Tuning a helical minibinder against a response regulator domain

The target is a response regulatory domain-containing protein from the Bacteroidota/Chlorobiota group: MKMKNILFYSPDLSFCASVLMYFEKKYAVTTTNDFHQIEVFLKNSEFDMLILDSQPNEKIEQLICNIRPIPIIMTYVFTRNILTLESQIRSHVNAILYKPFDFEEMSGKIDILMAN

The starting design is a 67-residue minibinder: MSRSRRRRRLFRNFNEVVEEVVQRAQRRGIPGANETLKRLVRFYRKMVEKGKDSLDVDEALDYVRRL

The two are predicted to dock like this:
Amino acid sequence: MKMKNILFYSPDLSFCASVLMYFEKKYAVTTTNDFHQIEVFLKNSEFDMLILDSQPNEKIEQLICNIRPIPIIMTYVFTRNILTLESQIRSHVNAILYKPFDFEEMSGKIDILMAN
Amino acid sequence: MSRSRRRRRLFRNFNEVVEEVVQRAQRRGIPGANETLKRLVRFYRKMVEKGKDSLDVDEALDYVRRL
Repeated sequence: MKMKNILFYSPDLSFCASVLMYFEKKYAVTTTNDFHQIEVFLKNSEFDMLILDSQPNEKIEQLICNIRPIPIIMTYVFTRNILTLESQIRSHVNAILYKPFDFEEMSGKIDILMAN
Repeated sequence: MSRSRRRRRLFRNFNEVVEEVVQRAQRRGIPGANETLKRLVRFYRKMVEKGKDSLDVDEALDYVRRL
């Protein structure tokens, strides 16, 4: 049975490594710590989900508005100064996980969204 | 020390050395961070199976560099 493919972006290499380790036997995870590689990966491979570890910003909004429709999870720290941008991105993402969270919480969100 | 506690300690050590190993591997010509991280995860699993308490940076780098 073919595993579902997840593209995971984080500028934090330790977080990328932790995601690979936690999900290795459950999902085919590709990680990148380079924001510009996200579209390269999406163009060259089929992914069932995109996970973006980043605060909301203009580059993230432009990315999620311009990619083909796949489930998107964002992870970040909640702050009051991002409320406007958060409001704008919510129509394009399927879930937001506020830090701190554990991998059981992340796994649960992934499982729900992957179940269709 | 329980198996759960040992694995938790090893995992923290892994996170502490990840950037160093990736940076050194890239200077040695190993392709991008994604492949290096996958090899590091494989190395981590081997060390857990051996019952190791910590990761040695040089040993991890040697493993990541091998084909």

The site of interest on the target takes in a helix bearing L13, S14, C16, A17, S18, L20 and M21, the strand residues V29, T30 and T31, and the loop residues E24 and N33. All structures and outcomes here are predicted by a model, and none is measured in an experiment.

Each round is compared with the working design, the best so far. At first that is the starting design, which the model cannot place on the target with confidence.

Q: Round 1 substitutes V to E at position 22, in the binder's first helix. With no reliable pose, V22 has no known partner. What does a charge do here?

A: The variant scores below the working design and is dropped. Its placement is also uncertain, so contacts offer no explanation.

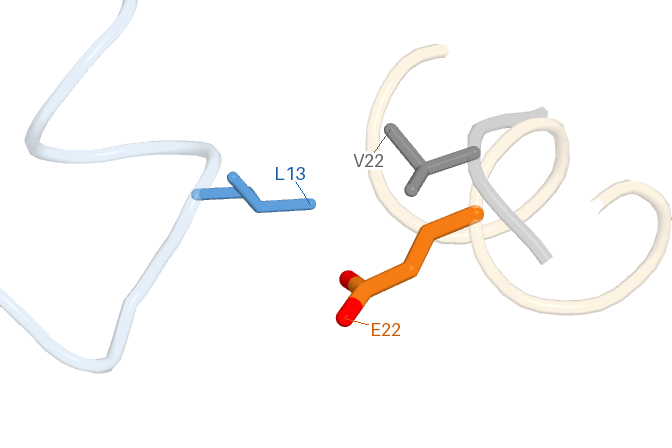
V to E at position 22 near target L13, with the old side chain gray, the new one orange and target residues blue. The close-ups each come from a single predicted structure, whose polar contacts are dashed; the description keeps to bonds found in a majority of the models.

Q: Round 2 tries A to R at position 33, in the second helix, where contacts are likewise unknown. How does a long, charged side chain fare?

A: It is predicted to bind more weakly, and no dependable pose emerges. A33 stays.

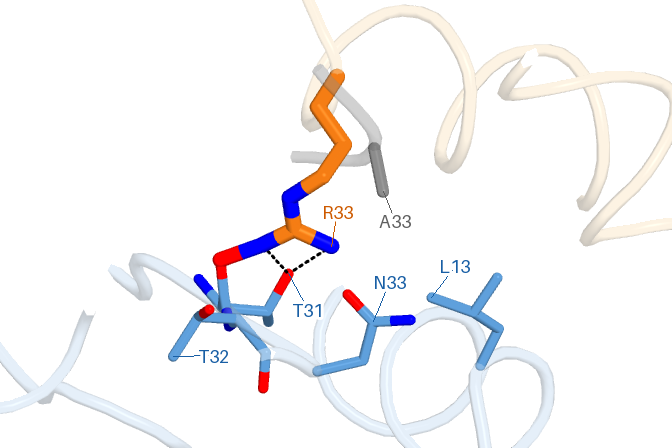
A to R at position 33, with target L13, T31, T32 and N33.

Q: Round 3 makes L to Y at position 37, another second-helix residue with no assigned partner. What comes of an aromatic ring?

A: Tyrosine scores below leucine, and the binder's position remains unresolved.

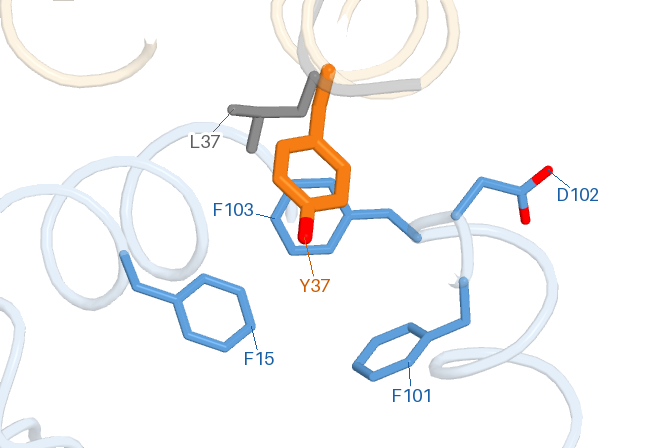
L to Y at position 37, with target F15, F101, D102 and F103.

Q: Round 4 removes a ring, with F to T at position 11 in the first helix. What F11 touches is unknown. Does it matter?

A: The score is about level, still without a trustworthy pose. The working design keeps F11.

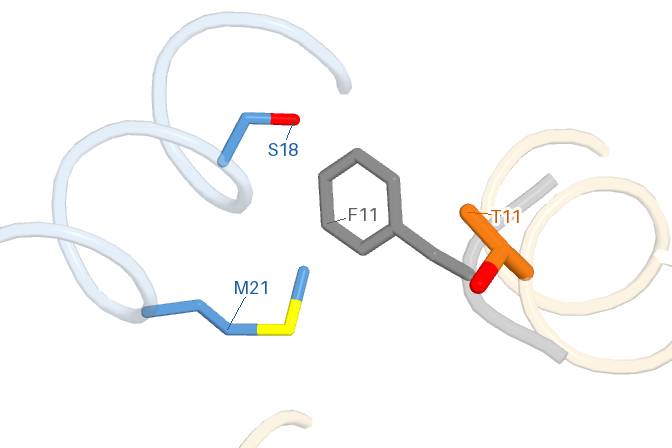
F to T at position 11, with target S18 and M21.

Q: Round 5 returns to the unplaced L37 with L to M at position 37. What about a flexible, unbranched hydrophobic residue?

A: Predicted binding is weaker. The pose stays uncertain, leaving the cause open.

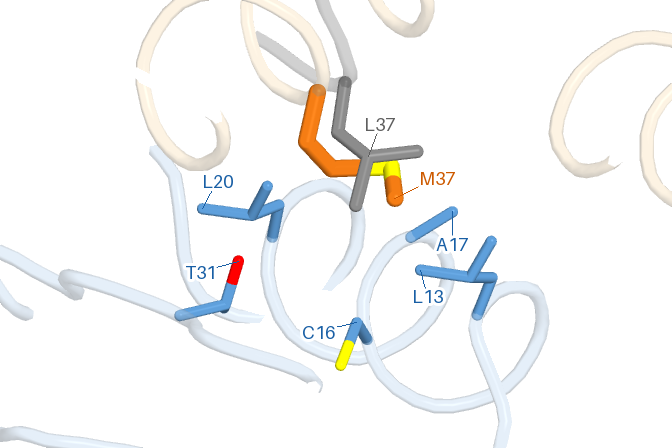
L to M at position 37, with target L13, C16, A17, L20 and T31.

Q: Round 6 tests F to V at position 11, still without known contacts. Does valine differ from threonine?

A: It too scores about even with the working design and is set aside. Neither smaller residue settles the binder on the target.

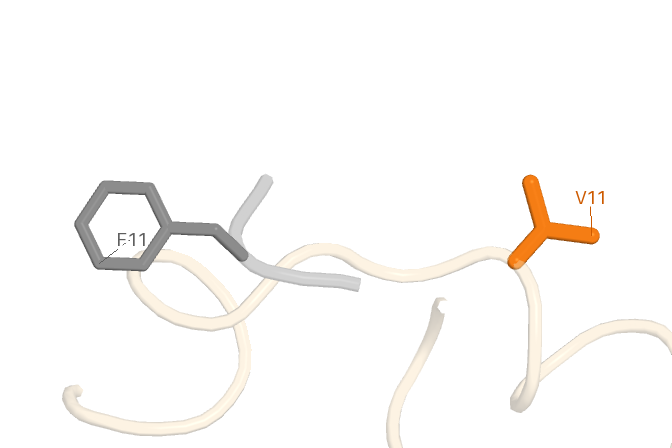
V in place of F at position 11, with no target residue close enough to draw.

Q: Round 7 is L to F at position 37, whose partners remain undefined. How does a ring without tyrosine's hydroxyl do?

A: This also scores below the working design, with no reliable placement. Leucine has outscored three replacements, perhaps because of its shape.

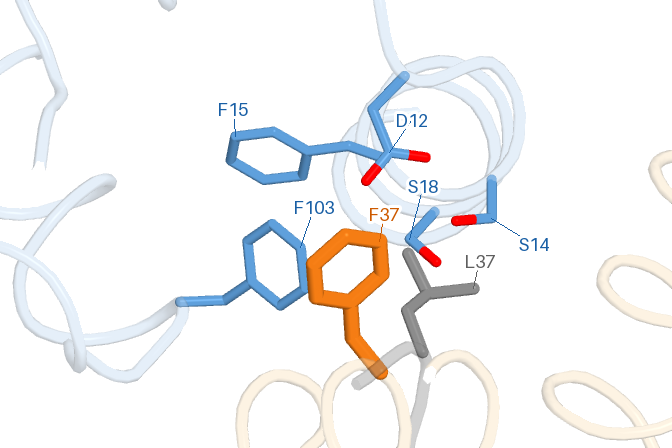
L to F at position 37, with target D12, S14, F15, S18 and F103.

Q: Round 8 revisits the unplaced A33 with A to V at position 33. What do two extra methyl groups do?

A: The variant scores far above the start and becomes the working design. There is now a confident pose, in which V33 only grazes target L13 and N33. Such light contact hardly explains the gain. A compact hydrophobic residue may steady the binder's helices in a way that alanine and arginine do not.

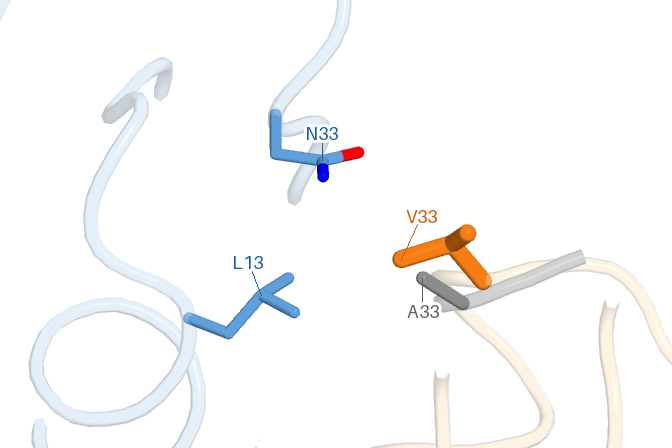
A to V at position 33, with target L13 and N33.

Q: Round 9 makes S to K at position 2, at the start of the first helix. S2 has no lasting contact with the target. Does lysine change anything?

A: Predicted binding is essentially unchanged, so S2 stays. K2 finds no partner either, though binder V33 rests more firmly against target N33.

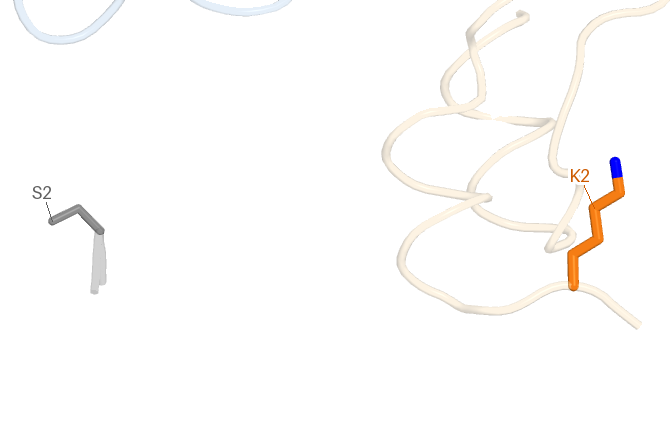
S to K at position 2, with no target residue in range.

Q: Round 10 is N to V at position 15, in the first helix. N15 lies against target S14 and hydrogen-bonds to it. What happens with a nonpolar side chain?

A: The variant is predicted to bind more weakly and is discarded. V15 still touches S14, but the hydrogen bond is gone, as is binder F14's packing against target A17. The polar link may help seat this stretch of helix.

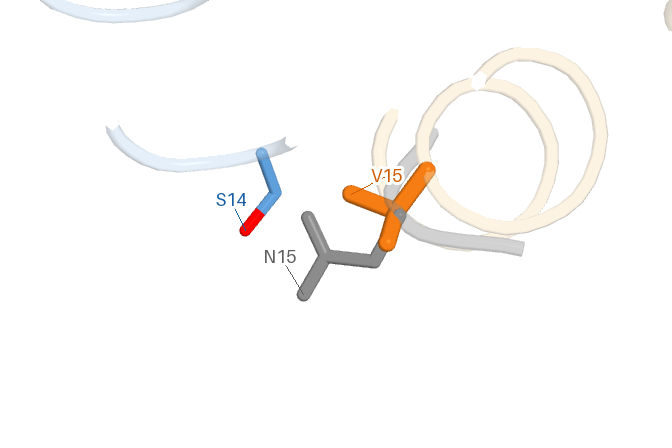
N to V at position 15, with target S14.

Q: Round 11 tries N to D at position 34, in the second helix. N34 sits against target T30 and hydrogen-bonds to T31, including its backbone. What does a negative charge of similar shape do?

A: Tighter binding is predicted, and D34 joins the working design. The contacts are the same as before. A carboxylate may simply accept those hydrogen bonds more strongly than an amide does.

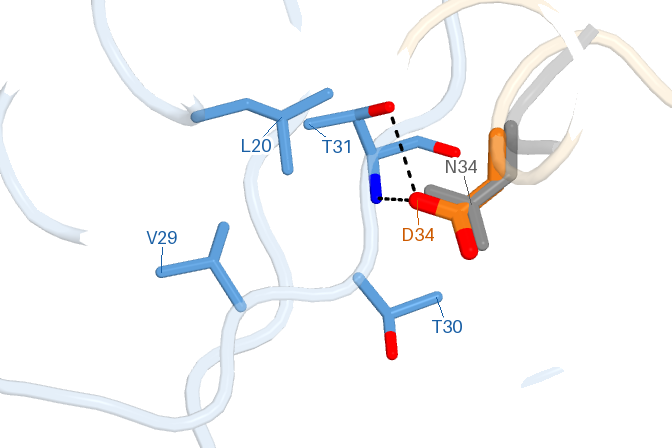
N to D at position 34, with target L20, V29, T30 and T31.

Q: Round 12 substitutes D to A at position 56, in the loop before the third helix. D56 makes no steady contact with the target. What follows from trimming it?

A: The design scores far below the working one and loses its confident pose, so D56 stays. Target contacts cannot account for this. Aspartate often stabilizes turns and helix starts, so it may support the binder's own fold.

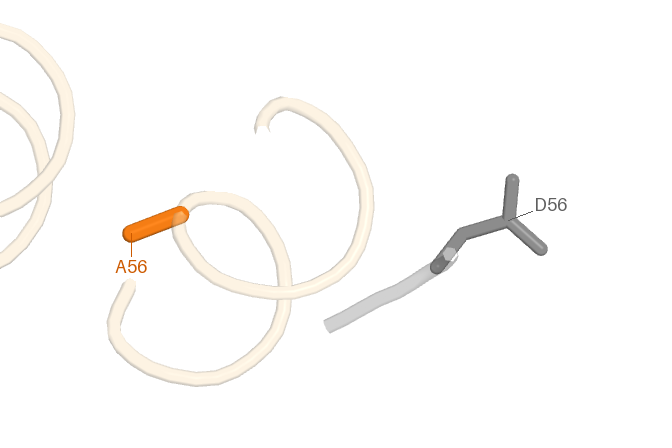
D to A at position 56, with no target residue nearby.

Q: Round 13 combines four first-helix substitutions: R to A at position 6, E to A at position 19, Q to E at position 23 and R to E at position 27. Of the old residues, only E19 has a steady contact, against target L13. How does the set fare?

A: It scores above the working design, and all four are carried forward. A19 just brushes L13, while the other three remain without partners. Less positive charge on an arginine-rich helix might help, as might alanine's taste for helices, but no single substitution can be credited.

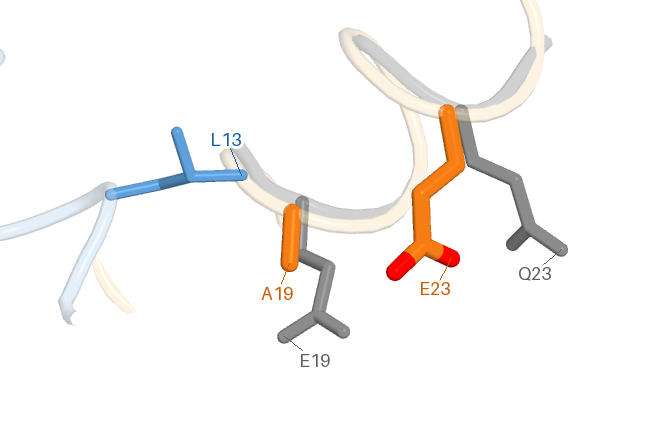
E to A at position 19 and Q to E at position 23, with target L13.

Q: Round 14 is E to D at position 59, in the third helix, where E59 does not engage the target. Does a shorter acid matter?

A: The score hardly moves, and E59 is retained. D59 keeps the charge and likewise has no target partner.

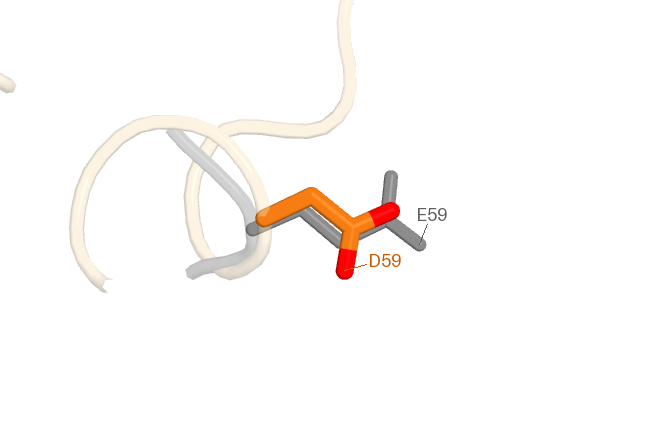
E to D at position 59, with no target residue close by.

Q: Round 15 makes F to M at position 14, N to L at position 15, D to E at position 34 and L to F at position 37. F14 packs against target A17 and M21, N15 has a backbone hydrogen bond to S14, D34 engages T30 and T31, and L37 rests on L20. What is the combined effect?

A: Predicted binding is far weaker, and the set is rejected. The model can no longer place the binder confidently. Reshaping four contact residues probably disrupts the fit, though the blame cannot be divided among them.

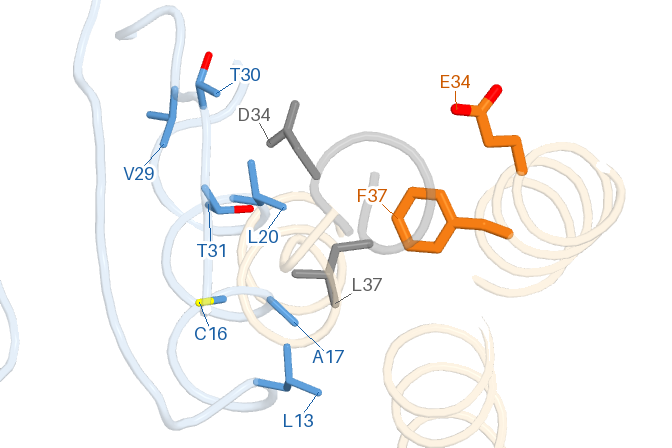
L to F at position 37 and D to E at position 34, with target L13, C16, A17, L20, V29, T30 and T31.

Q: Round 16 tries A to S at position 19, where alanine lightly touches target L13. Does a hydroxyl register?

A: The two designs score about the same, and A19 stays. S19 makes the same faint contact, which suggests either small residue suits this spot.

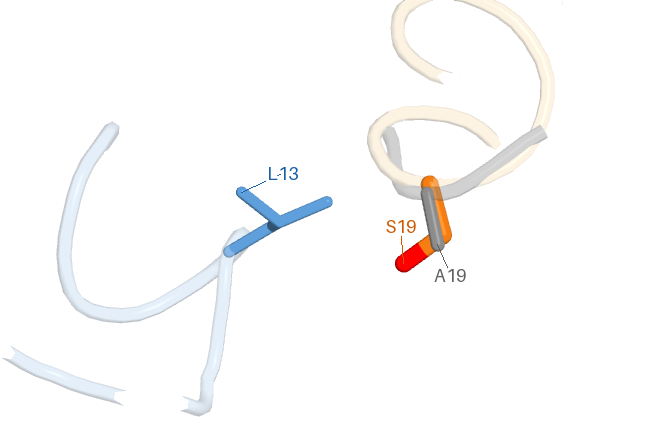
A to S at position 19, with target L13.

The best design overall comes from round 13, carrying V33, D34, A6, A19, E23 and E27. It scores far above the start and has a confidently predicted interface: MSRSRARRRLFRNFNEVVAEVVERAQERGIPGVDETLKRLVRFYRKMVEKGKDSLDVDEALDYVRRL

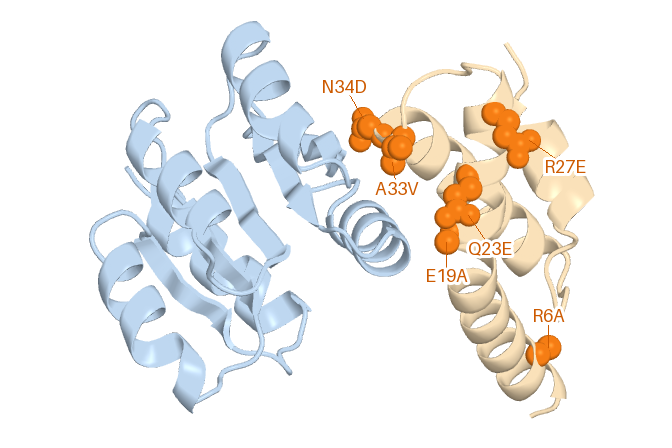
The final complex, with the target pale blue, the binder pale orange and side chains that differ from the start as orange spheres.

For this target, the predictions favor hydrophobic side chains along its exposed helix. Binder V18 and V22 cover target L13, F14 meets A17 and M21, L37 and K38 lie against L20, and V41 and Y44 add to the packing on M21.

Around that patch, they favor polar anchors. A short acid at binder position 34 hydrogen-bonds to target T31, and asparagine at 15 pairs with S14. Binder K38 reaches the backbone of target V29, while R45 bonds to the backbone of M21 and forms a salt bridge with E24. V18, K38, V41, Y44 and R45 are never varied, so their roles rest on the modelled structure alone.

The predictions also favor valine at binder position 33 and aspartate at 56, despite little or no target contact. They argue against valine at 15, alanine at 56 and reshaping several anchors together. Glutamate at 22, arginine at 33, and aromatic rings or methionine at 37 also look best avoided, although those single-substitution comparisons come from designs with uncertain poses.